# Designing a minibinder for a DUF2267 protein

The target is a bacterial DUF2267 domain-containing protein.

Target sequence: MDELIKTVVSKTNLSEESVKKVIDEVVAFLKEKLPPPLAGQVDNMFKMIDQNNDGNIVDDLKKGLGSLFGGN

Starting binder: NPSKREMAKVLKYSAPLMIAEVRKLKEKGEENSPEKKVLKHLLRLIADQLREIGVGGEAEEAADAIDRFLEEQ

Folding the sequences together gives this model.
């Protein structure tokens, strides 16, 4: 969560406290609204976004995976 | 122990719910609220993740829908 919070702060000019509060509210909202099988994965979804949210998702794919950008 | 397909589903289903919340905030005149700003940025990240996961056309359709929504904002 720390990297996701920092990225959102830089893009919104909100305080870290405000960003964290809103993200926590979004997490709770999604857990409430999603079907149970998906609701149980919301934390993992945000963890994945956090791991890849440095603004260099393309570079991470090229470096780590030798992968197909934007596709299969 | 989630798979890439499972994560793509969570991302795909989360996006419409978050889009609806952005629309509600806009209708209430809260266009500059912290909630709207954070939701819009999270939606951009979700679209990026949907494309990066690479599980097929449904994920890309969802990412395209997010992009169209954000461009309309």
């Amino acid at each position: 969560m720390d990297e996701l919070i920092k990225t959102v702060v830089s893009k919104t000019n909100l305080s870290e406290e405000s960003v964290k509060k809103v993200i926590d509210e979004v997490v709770a909202f999604l857990k409430e609204k999603l079907p149970p099988p998906l609701a149980g994965q919301v934390d993992n979804m945000f963890k994945m976004i956090d791991q890849n949210n440095d603004g260099n998702i393309v570079d991470d794919l090229k470096k780590g995976l030798g992968s197909l950008f934007g596709g299969n | 122990n989630p798979s890439k397909r499972e994560m793509a589903k969570v991302l795909k289903y989360s996006a419409p719910l978050m889009i609806a919340e952005v629309r509600k905030l806009k209708e209430k005149g809260e266009e500059n609220s912290p909630e709207k700003k954070v939701l819009k940025h999270l939606l951009r990240l979700i679209a990026d993740q949907l494309r990066e996961i690479g599980v097929g056309g449904e994920a890309e359709e969802a990412a395209d829908a997010i992009d169209r929504f954000l461009e309309e904002q």

All structures and binding outcomes here are computed predictions, not measurements.

## Helix 1 and the target's F29

Bearing E21→T and E60→D, the binder is predicted to bind far less strongly than its parent, the starting design. Binder E21, on helix 1, lies against target F29, while E60, on helix 3, has no lasting contact. Threonine may be too short to reach the ring, but the mutant cannot be placed reliably on the target, so its contacts are unknown.

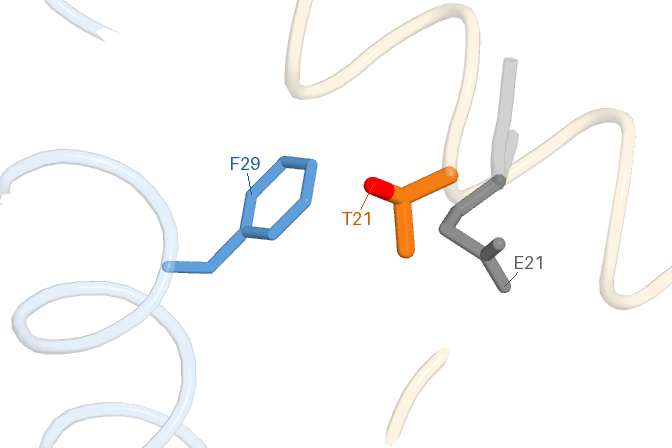
E21→T beside target F29, with the old side chain gray, the new one orange and the target blue. The close-ups each come from a single predicted structure, whose polar contacts are dashed; the description keeps to bonds found in a majority of the models.

With K9→E and E21→T, the modelled binder holds the target far less firmly, and its position is again uncertain. The first edit reverses the charge of a helix 1 lysine that touches target L38. Both mutants share T21, which casts suspicion on it without isolating it. The parent stays.

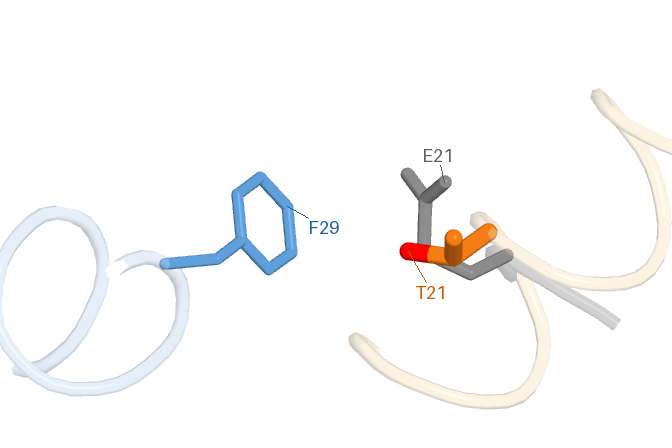
E21→T and target F29.

## Hydrophobic contacts along helices 1 and 2

For predicted binding, the pair L39→M and L45→D is highly detrimental. In helix 2, binder L39 meets target V26, and L45 meets target I49 and N53. Methionine stays hydrophobic, but aspartate brings a charge to a largely nonpolar contact, a plausible cost. No dependable complex emerges.

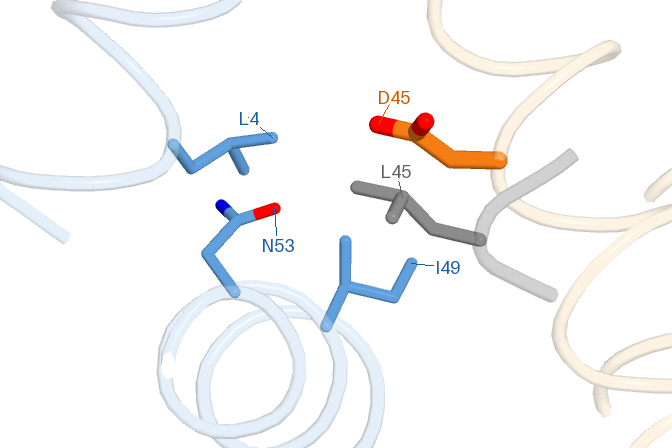
L45→D with target L4, I49 and N53.

Predicted affinity after K37→E, L42→V and L45→F falls far below the parent's, and the binding mode is unresolved. Binder K37 touches target T12, and L42 nestles among target L4, V26 and F46. Valine may underfill that site and phenylalanine may crowd its own, though the charge reversal could also contribute.

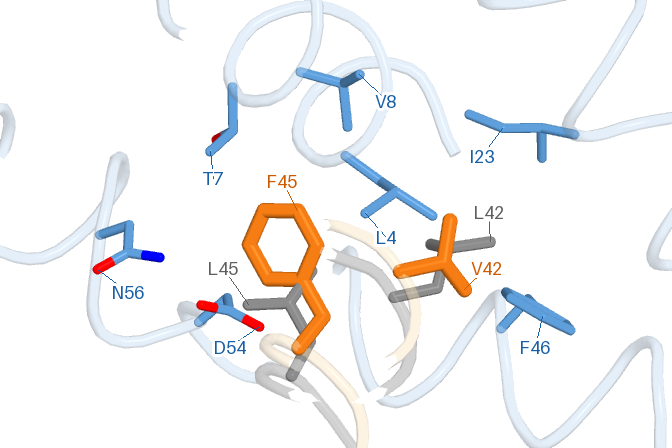
L45→F and L42→V with target residues including L4, V8, I23 and F46.

The mutant with V10→F and L42→Q should bind far less avidly than the parent. Binder V10 fits against target L38, Q41 and M45, where a ring may be too bulky, and glutamine puts a polar amide into L42's oily site. Without a trustworthy model of the complex, both remain inferences. The starting design is still the parent.

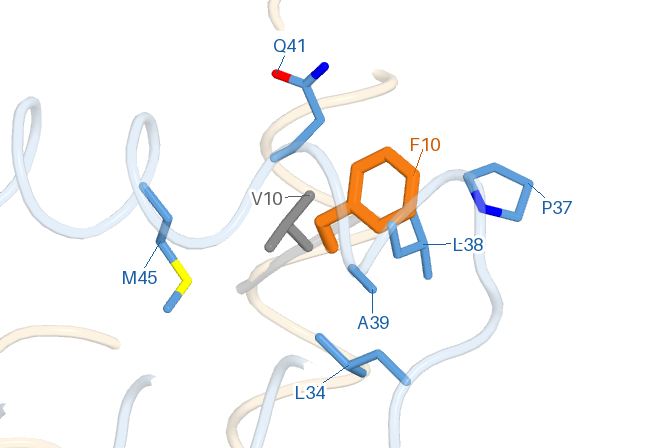
V10→F laid onto the parent's pose, near target L38, Q41 and M45.

## The rim of the interface

Bearing E6→I, K36→Y and E72→A, the binder is predicted to bind more strongly. None of the old residues touches the target consistently. The new I6, on helix 1, rests against target Q41, while binder P2 loses touch with target N44. Binder Y36 and A72 stay out of contact. Isoleucine may usefully extend the nonpolar face, but its share cannot be separated. This mutant becomes the parent.

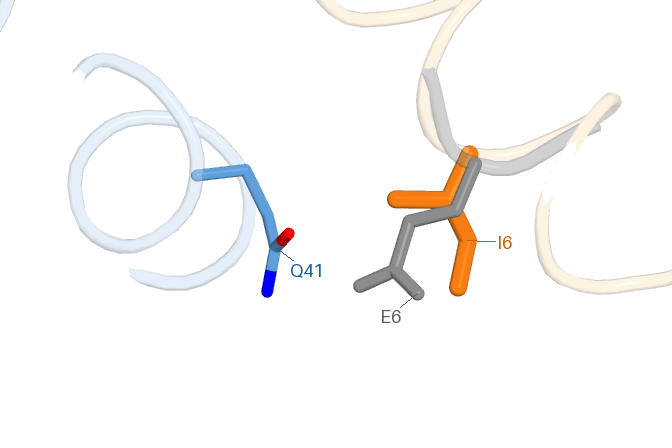
E6→I and target Q41.

With E35→R and Q49→Y, the modelled binder holds the target less firmly. On helix 2, R35 keeps its contact with target V22 and turns a likely repulsion from target E25 into a salt bridge. Binder Y49 still touches target M48, I49 and N52, but lacks glutamine's hydrogen bond to N52.

Elsewhere, binder H41 gains target T12, while binder L11, S14 and E21 lose target M48, M45 and F29, respectively. These losses may outweigh the salt bridge, and neither edit is kept.

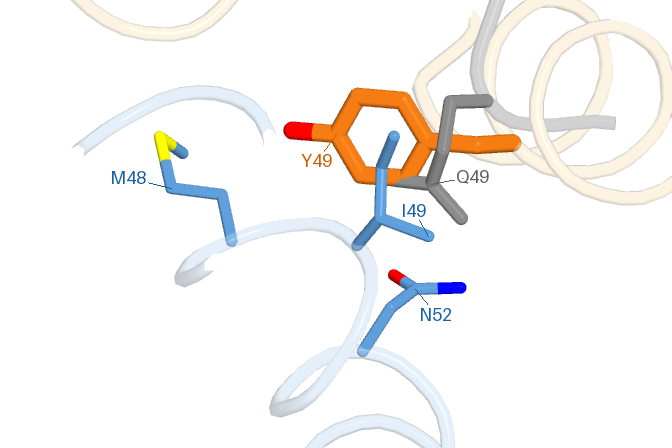
Q49→Y with target M48, I49 and N52.

## The interface faces of both helices

For predicted binding, M7→I with S14→I is highly detrimental, leaving no reliable placement. Binder M7 spreads across target Q41, N44, M45 and M48, and little S14 tucks against target L30 and M45. Branched isoleucine may lack methionine's reach at one site and take too much room at the other.

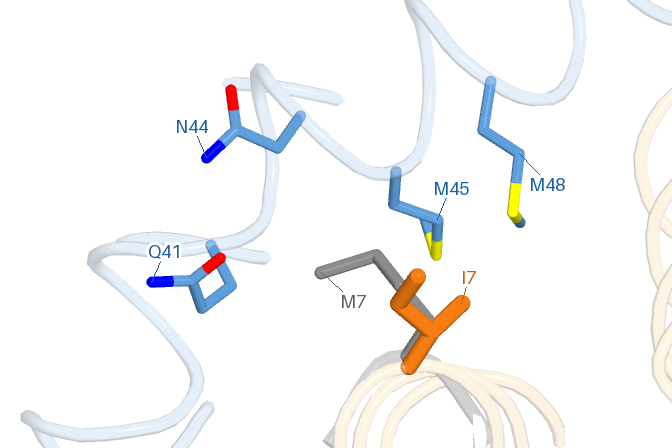
M7→I laid onto the parent's pose, with target Q41, N44, M45 and M48.

Predicted affinity after S14→T and L42→E is greatly diminished, and the complex is poorly defined. Threonine adds a methyl group beside target L30 and M45, while glutamate puts a charge among target L4, V26 and F46. Burying charge is usually costly, so this result says little about threonine alone.

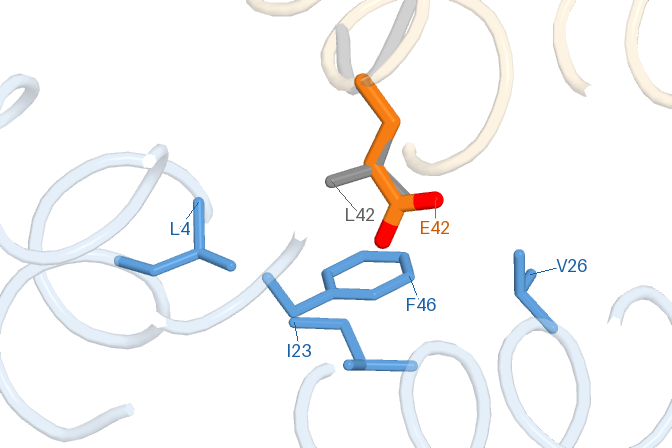
L42→E laid onto the parent's pose, among target L4, I23, V26 and F46.

The mutant with H41→D and L45→Q should bind far less avidly. In helix 2 of the parent, H41 touches target V8 and K11, and L45 touches target I49. Both replacements are poor partners for nonpolar surface, which may explain the loss, although the mutant's contacts cannot be established.

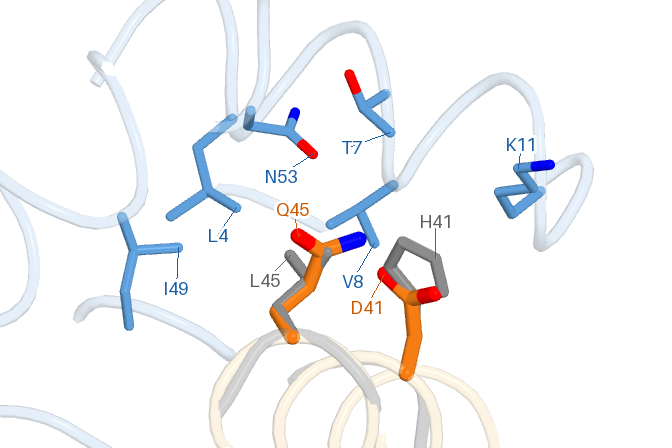
L45→Q and H41→D laid onto the parent's pose, near target V8, K11, I49 and N53.

Bearing E35→K and K37→R, the binder is predicted to bind with about unchanged strength. Binder K35 still meets target V22 and removes the like-charge pairing with target E25. Binder R37 keeps lysine's contacts with target T12 and L14 and adds a hydrogen bond to the T12 backbone. These attractive-looking changes bring no clear gain, so the parent stays.

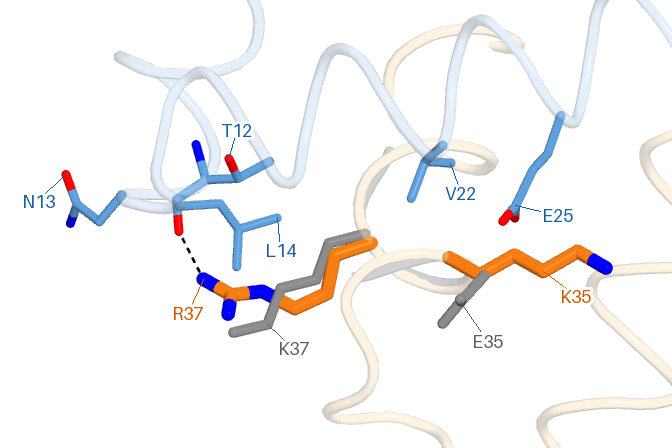
K37→R and E35→K with target T12, L14, V22 and E25.

With S14→H and E52→P, the modelled binder holds the target far less firmly and finds no convincing position. Histidine may crowd the space beside target L30 and M45. Proline removes binder E52's negative charge from near target D59, but probably disrupts helix 2.

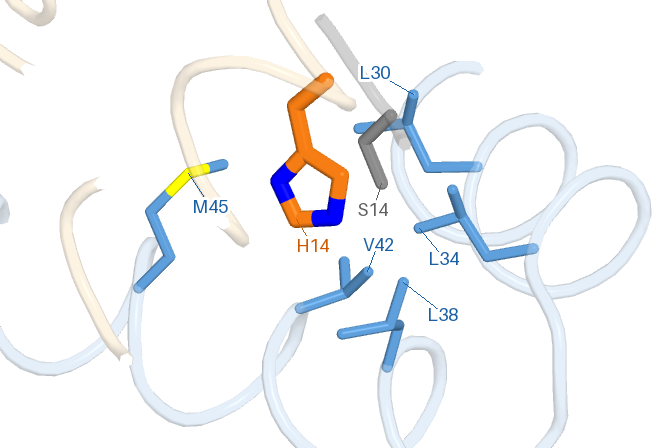
S14→H with target residues including L30, L34 and M45.

For predicted binding, the combination of L11→R, V38→A and L45→Q is highly detrimental. Binder L11 covers target M45 and M48, V38 sits among target V8, V19 and V22, and L45 meets target I49. Adding charge, shrinking a side chain and adding polarity could each weaken these hydrophobic contacts. The mutant's arrangement is uncertain, and the parent is unchanged.

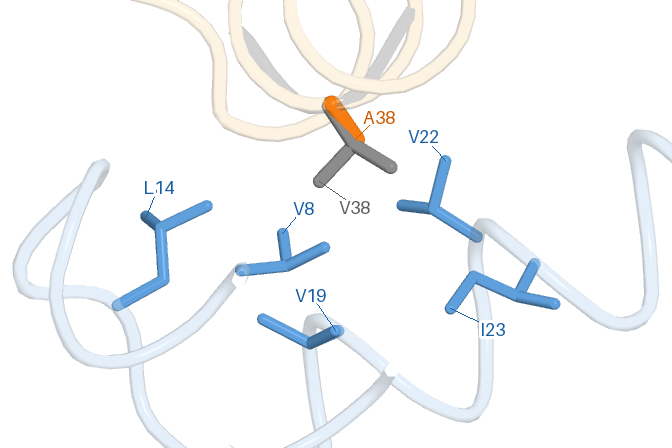
V38→A laid onto the parent's pose, among target residues including V8, V19 and V22.

## Along the helices and out to the chain ends

Predicted affinity after Y13→D and H41→V is improved. Binder D13, on helix 1, touches target L38 as tyrosine does, and V41 keeps histidine's partners, target V8 and K11. Valine may suit V8 and the hydrocarbon stem of K11 better than histidine or the aspartate tried earlier, but neither edit is tested alone. Both pass into the new parent.

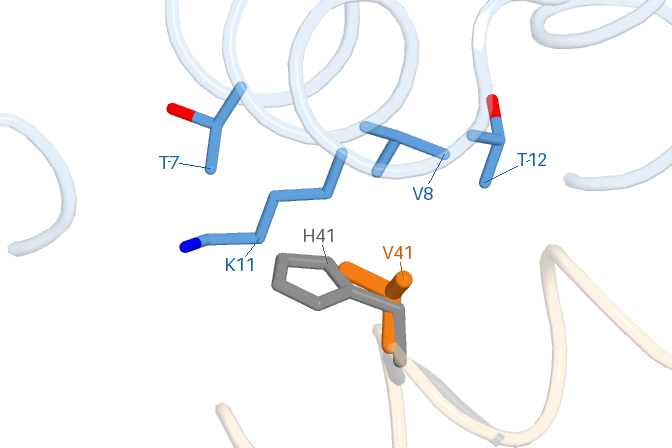
H41→V with target T7, V8, K11 and T12.

The mutant with N1→S and K40→A should bind more avidly than the parent. Neither the binder's N-terminal residue nor position 40 in helix 2 has a persistent target contact, before or after. The contacts do not explain the gain. This mutant becomes the parent.

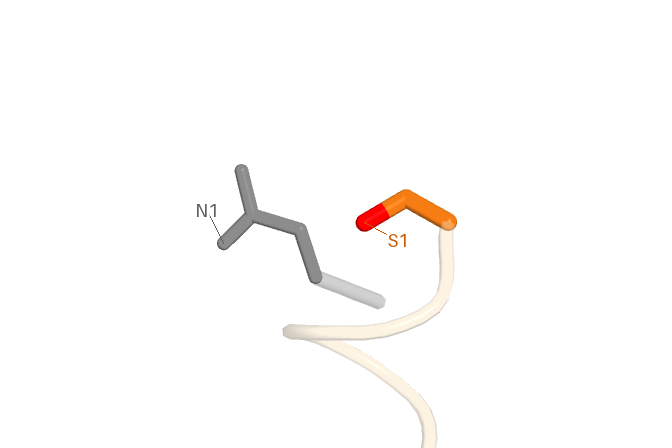
N1→S with the old binder laid onto the new pose, and no target residue close enough to draw.

Bearing L11→T, S14→V and E71→V, the binder is predicted to bind far less strongly. Binder T11 keeps target M45 but loses M48. Binder V14 still meets target L30 and M45, yet nearby binder L17 loses target F29, perhaps because the added bulk shifts helix 1. Position 71, on helix 3, remains out of contact. These edits are dropped.

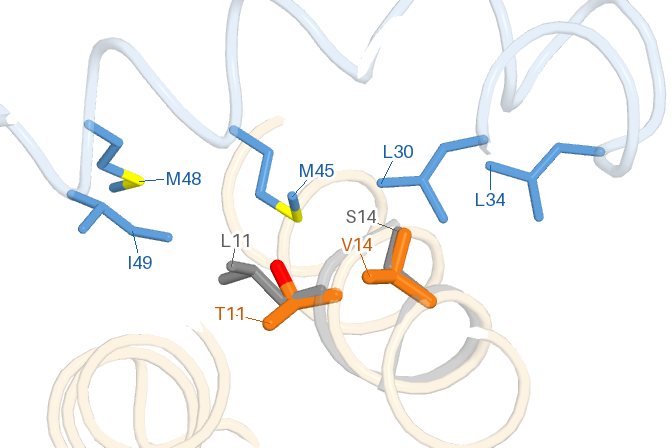
S14→V and L11→T with target L30, L34, M45, M48 and I49.

## What the target asks of a binder

The best design carries N1→S, E6→I, Y13→D, K36→Y, K40→A, H41→V and E72→A. It is predicted to bind far better than the start, with a confidently modelled interface.

Final binder: SPSKRIMAKVLKDSAPLMIAEVRKLKEKGEENSPEYKVLAVLLRLIADQLREIGVGGEAEEAADAIDRFLEAQ

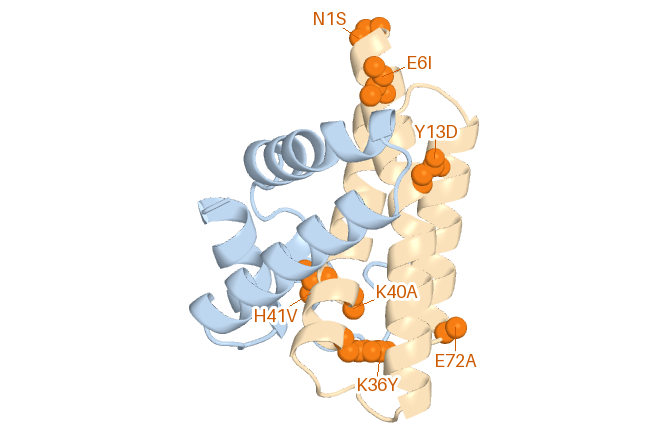
The final complex, target pale blue and binder pale orange, with side chains that differ from the start as orange spheres.

The predictions favor two helices with closely fitted, largely hydrophobic faces. On binder helix 1, they favor flexible M7, compact V10 and nonpolar L11 around target M45, and L17 against target F29, L30 and L34. Binder position 14 appears to need a small residue, since every mutant enlarging its serine fares far worse. Binder E21 is best left to reach target F29.

On binder helix 2, they favor V38 among target V8, V19 and V22, L42 among target L4, V26 and F46, and L45 against target I49. Binder Q49 supplies an amide to hydrogen-bond with target N52. At the edges, nonpolar I6 and V41 both belong to improved binders.

The predictions argue against charge, polarity or size changes at the central hydrophobic positions, and against proline within helix 2. Mutants that complement target E25's charge show no net benefit. Because every mutant combines edits, each single-position preference remains an inference.